Mutating a nanobody against a MarR family regulator

The target is a MarR family DNA-binding transcriptional regulator from Bacillales.

Target sequence: MNKWNQSYGFLLGKVLQQMEEKFADGLVPFQINARQYGVLLYIEENPYCSQKDISDNLQIDRTTMVSHIDHLEKLEFVERTKNPTDRRSYSLLIIEKGKEVLTSRWDNLTEVEAEVLSPLDAQERQSLKDFLIKVWKTL

Starting nanobody, numbered sequentially along the chain: EVQLVESGGGLVQAGGSLRLFCAASGFTFEGRIIAWLRQAPGKRREWVALITSRGITFYADSVKDRFTISRDNAKNTVSLQMNSLKPEDTAIYFCAREERSGFGLWGQGTQVTVSS

The two are predicted to dock like this:
Amino acid sequence: MNKWNQSYGFLLGKVLQQMEEKFADGLVPFQINARQYGVLLYIEENPYCSQKDISDNLQIDRTTMVSHIDHLEKLEFVERTKNPTDRRSYSLLIIEKGKEVLTSRWDNLTEVEAEVLSPLDAQERQSLKDFLIKVWKTL
Amino acid sequence: EVQLVESGGGLVQAGGSLRLFCAASGFTFEGRIIAWLRQAPGKRREWVALITSRGITFYADSVKDRFTISRDNAKNTVSLQMNSLKPEDTAIYFCAREERSGFGLWGQGTQVTVSS
């Protein structure tokens, strides 16, 4: 067994890459990538969040986050409003087109994940999810 | 059996307009996501326009503001109005229905040729 197959990080990275590539194919008509889908999802779950909130929680640098938000706004998936308590920041809201993207692509995400994880049986898939959640909860 | 049939293609001069139709047999468009794609000679098939089951529309940058996708669930049709046509729009145009894991149902295509 080579060292590549001995690293959890390398293995997880390979699996993630396959999920992102396949999911990205379904996102092409919507002109976003998987990371931008995740940003959009965060905004739906956190109405009126700031770009800083998203950057901090998703661990995306500020320059890249500005680019993501500009792109989503141009596509009419989100809108900026002025924060009434901080005039230097904008609050973010998902709007109708963005909600449609999230709704139509969630089922696609589930199917992509099932396809990539198809070598695992149902118990193995559930165990994997439980292990990942257990680790994520302590981070 | 389920089928999609495209129609309305033809030859048109640059700056002109054309309307494509997609008809379904064996199923209804209601509740389905339908897209138009196109393939120019020697190029990959590319997205043109998509309409969701709720009627929300999405367009490729190259056709935005020139093309309009619409659905008529009562007539069981989807259409693509193409305005301000350019020679670059020359392609075979396909109608497709989204399946659970991608677009699995395709029509035969209809040729659109835009002359300069």
């Amino acid at each position: 067994m080579n060292k590549w197959n001995q690293s959890y990080g390398f293995l997880l990275g390979k699996v993630l890459q396959q999920m992102e590539e396949k999911f990205a194919d379904g996102l092409v008509p919507f002109q976003i990538n998987a990371r931008q889908y995740g940003v959009l999802l965060y905004i739906e779950e956190n109405p009126y969040c700031s770009q800083k909130d998203i950057s901090d929680n998703l661990q995306i640098d500020r320059t890249t986050m500005v680019s993501h938000i500009d792109h989503l706004e141009k596509l009419e998936f989100v809108e900026r409003t002025k924060n009434p308590t901080d005039r230097r920041s904008y609050s973010l809201l998902i709007i109708e087109k963005g909600k449609e993207v999230l709704t139509s692509r969630w089922d696609n995400l589930t199917e992509v994940e099932a396809e990539v994880l198809s070598p695992l049986d149902a118990q193995e898939r559930q165990s994997l999810k439980d292990f990942l959640i257990k680790v994520w909860k302590t981070l | 059996e389920v089928q999609l049939v495209e129609s309305g293609g033809g030859l048109v001069q640059a700056g002109g307009s054309l309307r494509l139709f997609c008809a379904a047999s064996g199923f209804t468009f209601e509740g389905r996501i339908i897209a138009w794609l196109r393939q120019a000679p020697g190029k990959r098939r590319e997205w043109v326009a998509l309409i969701t089951s709720r009627g929300i529309t999405f367009y490729a940058d190259s056709v935005k503001d020139r093309f309009t996708i619409s659905r008529d669930n009562a007539k069981n049709t989807v259409s693509l109005q193409m305005n301000s046509l350019k020679p670059e729009d020359t392609a075979i145009y396909f109608c497709a229905r989204e399946e659970r894991s991608g677009f699995g149902l395709w029509g035969q295509g209809t040729q659109v040729t835009v002359s300069s």

All structures and outcomes here are computed predictions rather than measurements, and real binding may differ.

What happens when the nanobody takes I33Q in CDR1 and T52Y in CDR2? The calculation strongly disfavors the pair. In the starting design, binder I33 grazes target S104 and R105, while binder T52 rests against target E100 and hydrogen bonds to it. The mutant cannot be placed reliably on the target. Tyrosine may be too bulky to replace threonine here, but either mutation could be responsible.

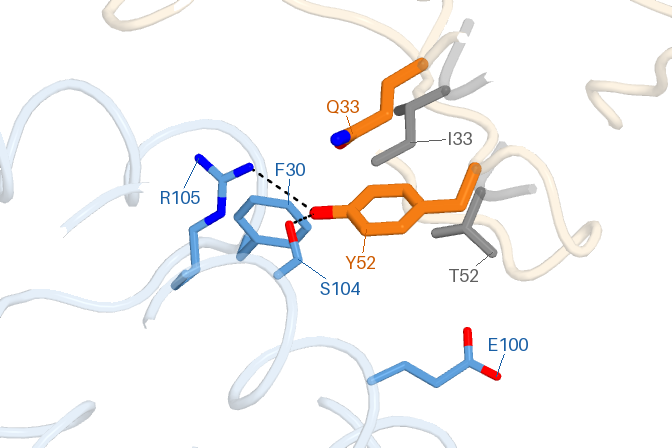
T52Y and I33Q near target F30, E100, S104 and R105, with old side chains in gray, new ones in orange and target residues in blue. Here and below, any dashes link polar atoms that lie close in one sampled model; the description keeps to bonds found in a majority of the models.

How about I33V together with Y59N in CDR2? This round is disfavored, so the starting design remains the running best. Binder Y59 only brushes target Q31, and I33 is similarly peripheral, yet the mutant has no dependable pose. Such light contacts do not explain the loss.

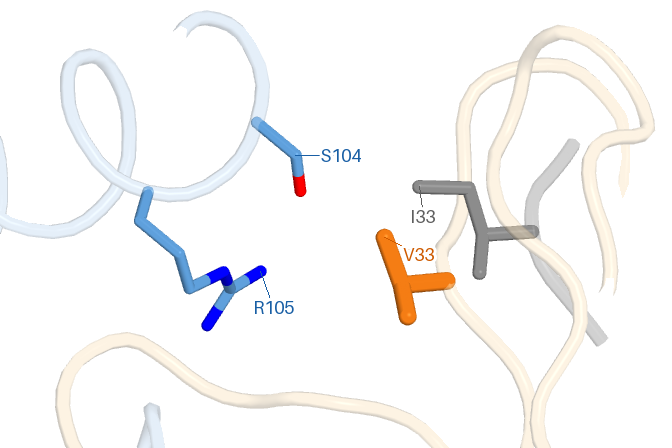
I33V beside target S104 and R105.

What does Y59P do alongside R100K in CDR3? The pair is favored and becomes the running best. Binder P59 makes a backbone hydrogen bond to Q31, in a target loop, while binder D61 loses its own bond to that residue. The new lysine lies against target E111 as the arginine did, keeping a positive charge near the acid. Proline may help by restraining the backbone, though this round cannot separate the two mutations.

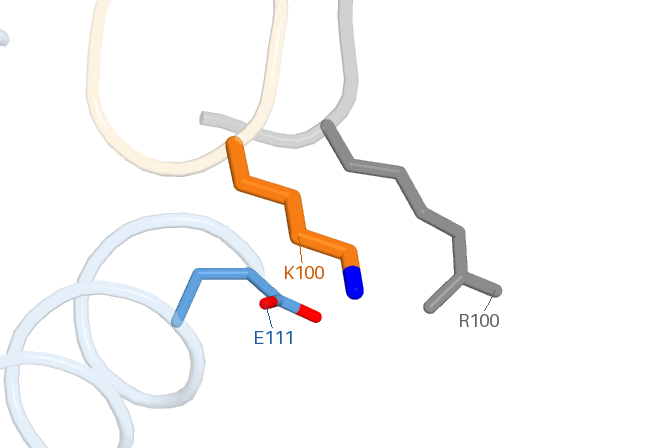
R100K next to target E111.

How does T52N fare on its own? The calculation disfavors it. Asparagine still hydrogen bonds to target E100 but lacks threonine's packing against it, and binder F58 shifts its contact from target E100 to K97. The hydrogen bond alone seems insufficient, and threonine's compact, branched shape probably matters too.

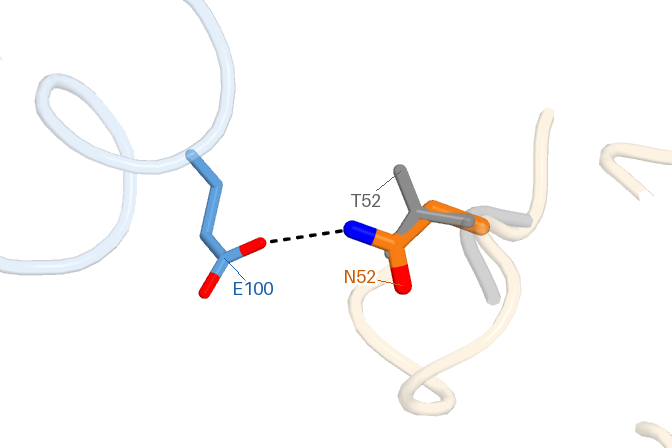
T52N beside target E100.

What comes of E98V in CDR3? It is strongly disfavored. Binder E98 forms a salt bridge with R105 on a target helix. Valine is short and uncharged, so it cannot make that pairing, and the model finds no convincing placement for the mutant. The salt bridge is likely an anchor of the interface.

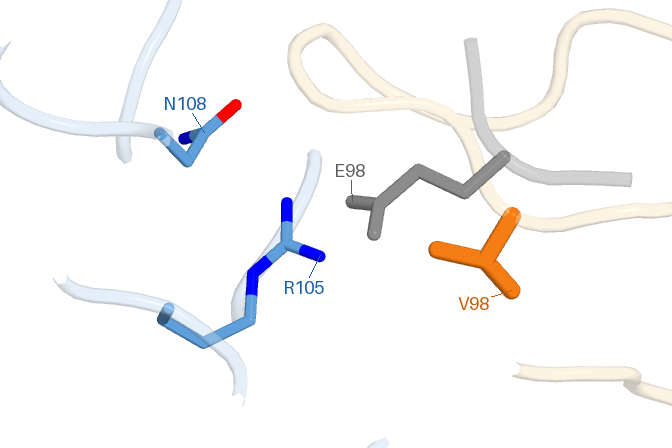
E98V with target R105 and N108.

And I56F in CDR2, combined with E99D in CDR3? The calculation favors them, and both join the running best. Binder I56 lies against target K97 and E100, and the larger phenylalanine also reaches E96. Binder F58 meanwhile trades target E100 for K97. A flat ring suits the carbon stems of these charged helix residues, which may explain the gain. Binder position 99 has no lasting target contact before or after, but an indirect contribution remains possible.

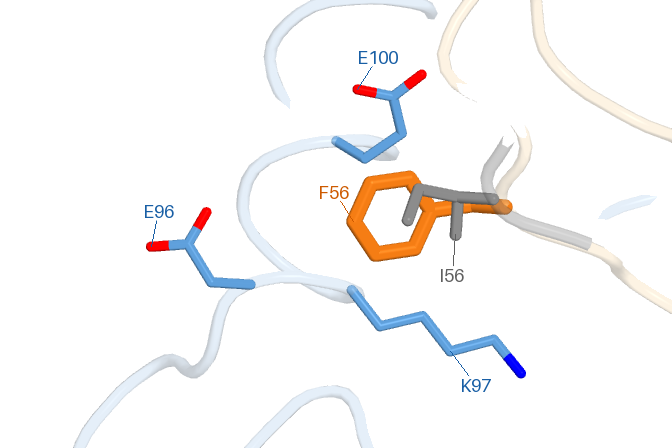
I56F with target E96, K97 and E100.

What is the effect of T52F? It comes out disfavored. The ring touches target F30, E100, V101 and S104, and binder R54 gains a salt bridge to target E96. However, threonine's hydrogen bond to target E100 disappears, as does the backbone bond from binder P59 to target Q31. Broader contact apparently does not repay those losses.

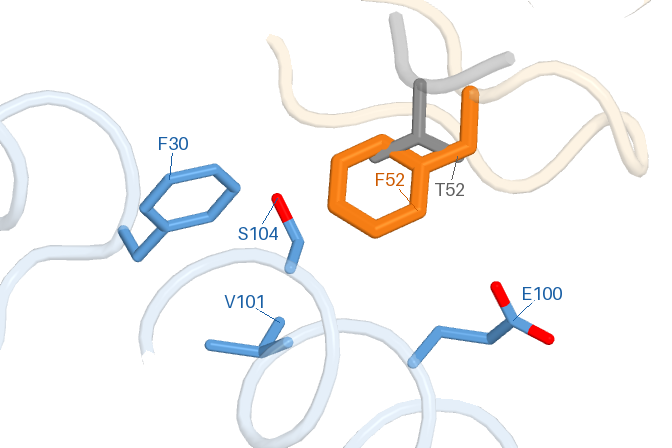
T52F among target F30, E100, V101 and S104.

How do two tyrosines, F56Y and K100Y, compare with the running best? They are disfavored by a wide margin. Binder Y56 still covers target E96, K97 and E100, and binder Y100 still meets target E111. Binder R54 swaps its salt bridge from target E100 to E96, while binder S53 and R54 gain hydrogen bonds to target E100. Losing the positive charge near E111 could matter, but the contacts offer no clear reason for so large a drop.

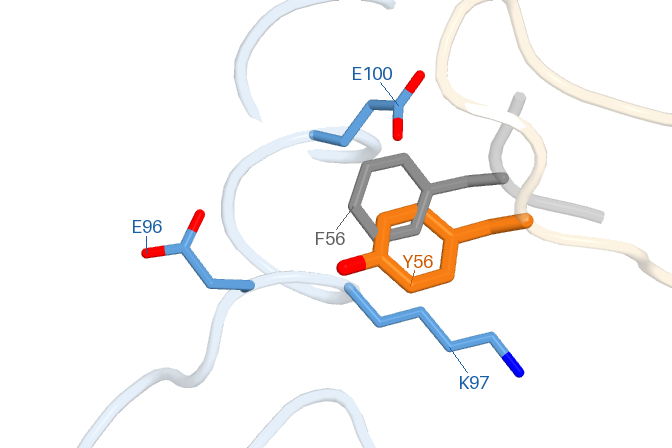
F56Y with target E96, K97 and E100.

What does adding a hydroxyl through F58Y in CDR2 change? The calculation is about indifferent, and F58 stays. Either ring sits against target F30, F77, K97 and V101, a largely hydrophobic patch. Tyrosine adds a hydrogen bond to the backbone of target K97, and binder framework residues D61 and K64 gain bonds to target Q31 and K74, respectively. Extra hydrogen bonds need not improve predicted binding, perhaps because they replace bonds to water.

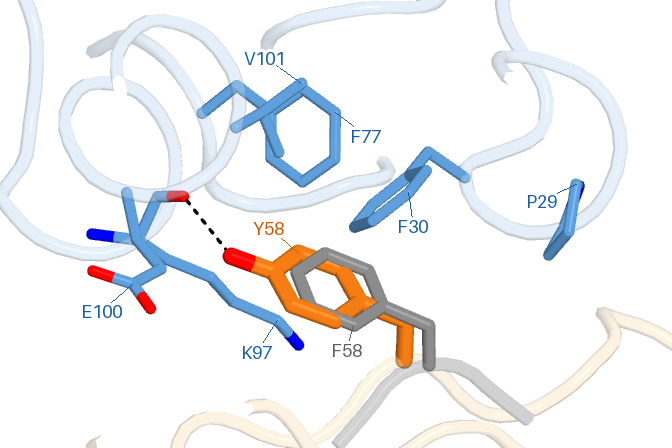
F58Y amid target P29, F30, F77, K97, E100 and V101.

What if K100R restores the original arginine? It is neither favored nor disfavored, so lysine is kept. Binder K100 packs against target E111, whereas arginine only skims E111 and E115. Either positive side chain seems acceptable, which suggests that Y59P supplies the earlier gain from Y59P and R100K.

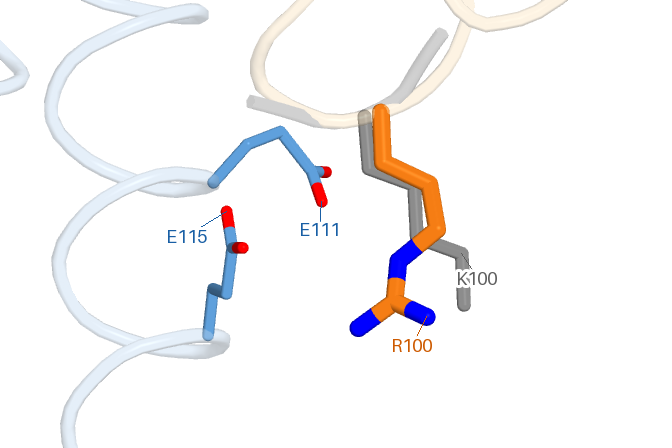
K100R near target E111 and E115.

Where does F58L leave the design? It ends up about level with the running best, which keeps F58. Leucine holds on to target F30, F77 and K97 but not V101. Elsewhere, binder I33 reaches target F30, and binder S53 and R54 gain backbone hydrogen bonds to target E100. In exchange, R54 loses its salt bridge there and binder W47 leaves target V28. The patch appears to accept a sizeable hydrophobic side chain, aromatic or not.

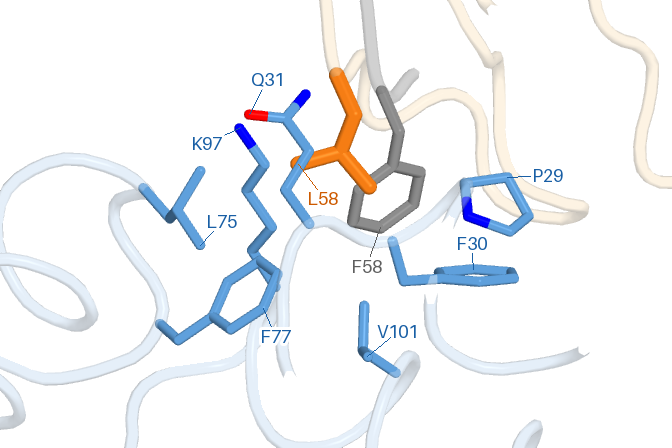
F58L amid target P29, F30, Q31, L75, F77, K97 and V101.

How does the calculation treat L50P, at the start of CDR2? It favors the mutation, which is carried forward. Proline contacts target P29 and F30 just as leucine does, and binder F58 gains a backbone hydrogen bond to target Q31. Since the side chain's partners are unchanged, the benefit may come from a subtle adjustment of the binder's backbone.

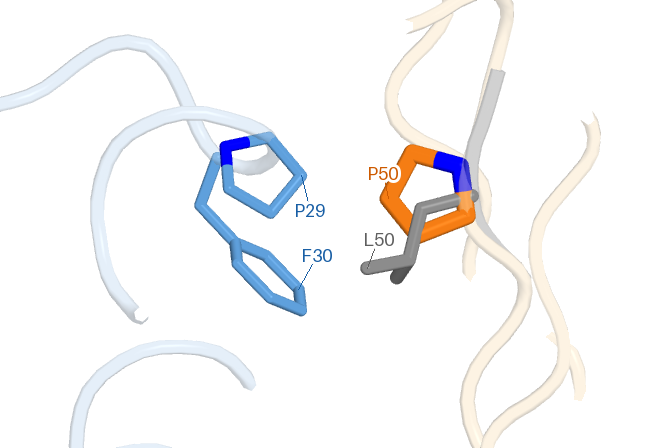
L50P against target P29 and F30.

What follows from T52D with S101G in CDR3? The combination is heavily disfavored and yields no trustworthy pose. In the running best, binder S101 touches target E111 and V112 and hydrogen bonds to E115. Glycine removes that side chain and may loosen the loop, while aspartate would put a negative charge where binder T52 bonds to target E100. Either could account for the result.

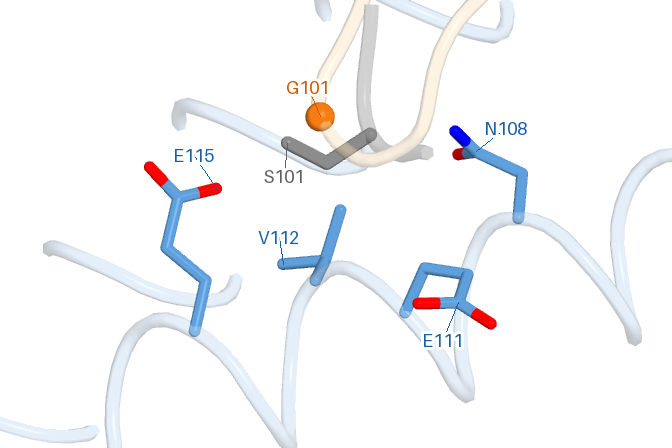
S101G laid onto the earlier design's pose, with target N108, E111, V112 and E115.

What about T52V with R54Y, both in CDR2? The calculation strongly disfavors this round. Valine resembles threonine in shape and contacts target F30 and E100, but has no hydroxyl for the hydrogen bond. Binder Y54 still leans on target E100 but gives up arginine's salt bridges to E96 and E100, and binder W47 loses target V28. Stripping polar partners from this acidic spot is a plausible cause, though each mutation's share is unknown.

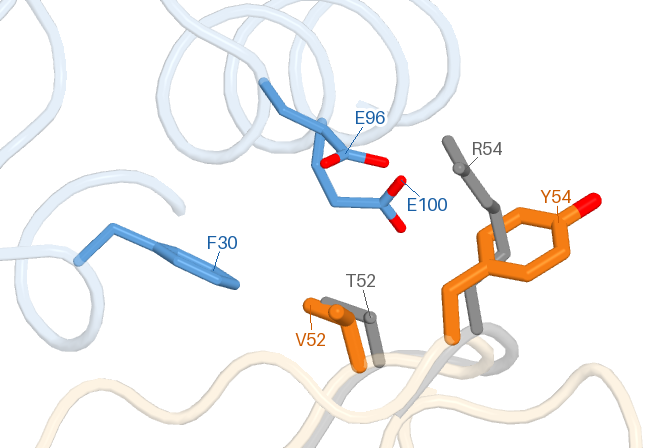
T52V and R54Y with target F30, E96 and E100.

How do F56I and F58E fare together? They are strongly disfavored. Isoleucine keeps target K97 and E100 but no longer reaches E96. Binder E58 retains target F30 and the backbone bond to Q31, packs against Q31 and L75, and forms a salt bridge with K97, but loses F77 and V101. A charge at this hydrophobic patch probably costs more than the salt bridge returns, and losing the ring at binder position 56 may add to that.

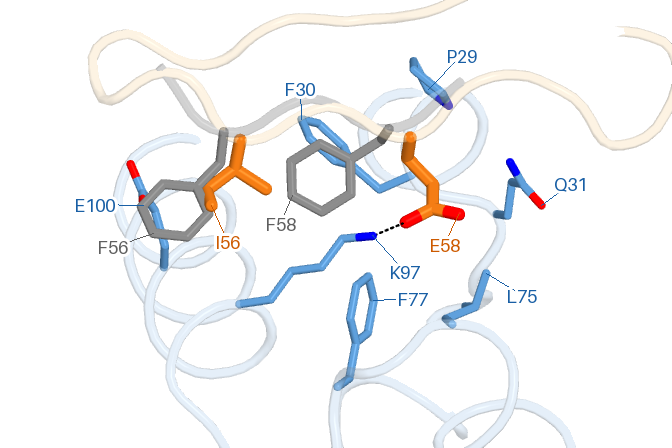
F58E and F56I with target P29, F30, Q31, L75, F77, K97 and E100.

The best design overall carries L50P, I56F, Y59P, E99D and R100K. The calculation strongly favors it over the start, with moderate confidence in the predicted interface.

Final sequence: EVQLVESGGGLVQAGGSLRLFCAASGFTFEGRIIAWLRQAPGKRREWVAPITSRGFTFPADSVKDRFTISRDNAKNTVSLQMNSLKPEDTAIYFCAREDKSGFGLWGQGTQVTVSS

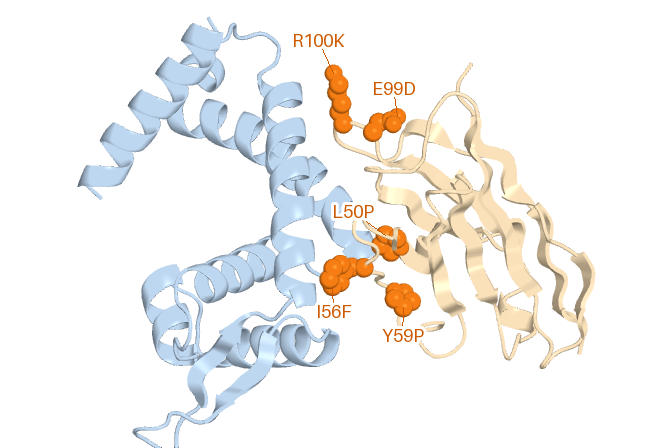
The whole final complex, with the target in pale blue, the binder in pale orange and side chains that differ from the start as orange spheres.

Against this target, the predictions favor an interface carried mainly by CDR2. Binder P50 and framework W47 cover the hydrophobic stretch from target V28 to F30. Binder position 58 needs a largely hydrophobic side chain facing target F30 and F77, with phenylalanine, tyrosine and leucine about equal. Backbone hydrogen bonds link binder F58 and P59 to target Q31. Along target E96, K97 and E100, the preferred binder arrangement is a small, hydrogen-bonding threonine at 52, a positive arginine at 54 and a phenylalanine at 56.

In CDR3, the predictions favor an acidic E98 opposite target R105, lysine or arginine at binder position 100 near target E111, and a small polar S101 bonding to target E115. They argue most directly against replacing binder T52 or removing the charge of E98. Paired mutations also suggest avoiding an acid at binder position 58, glycine at 101, and the loss of positive charge at 54 or 100.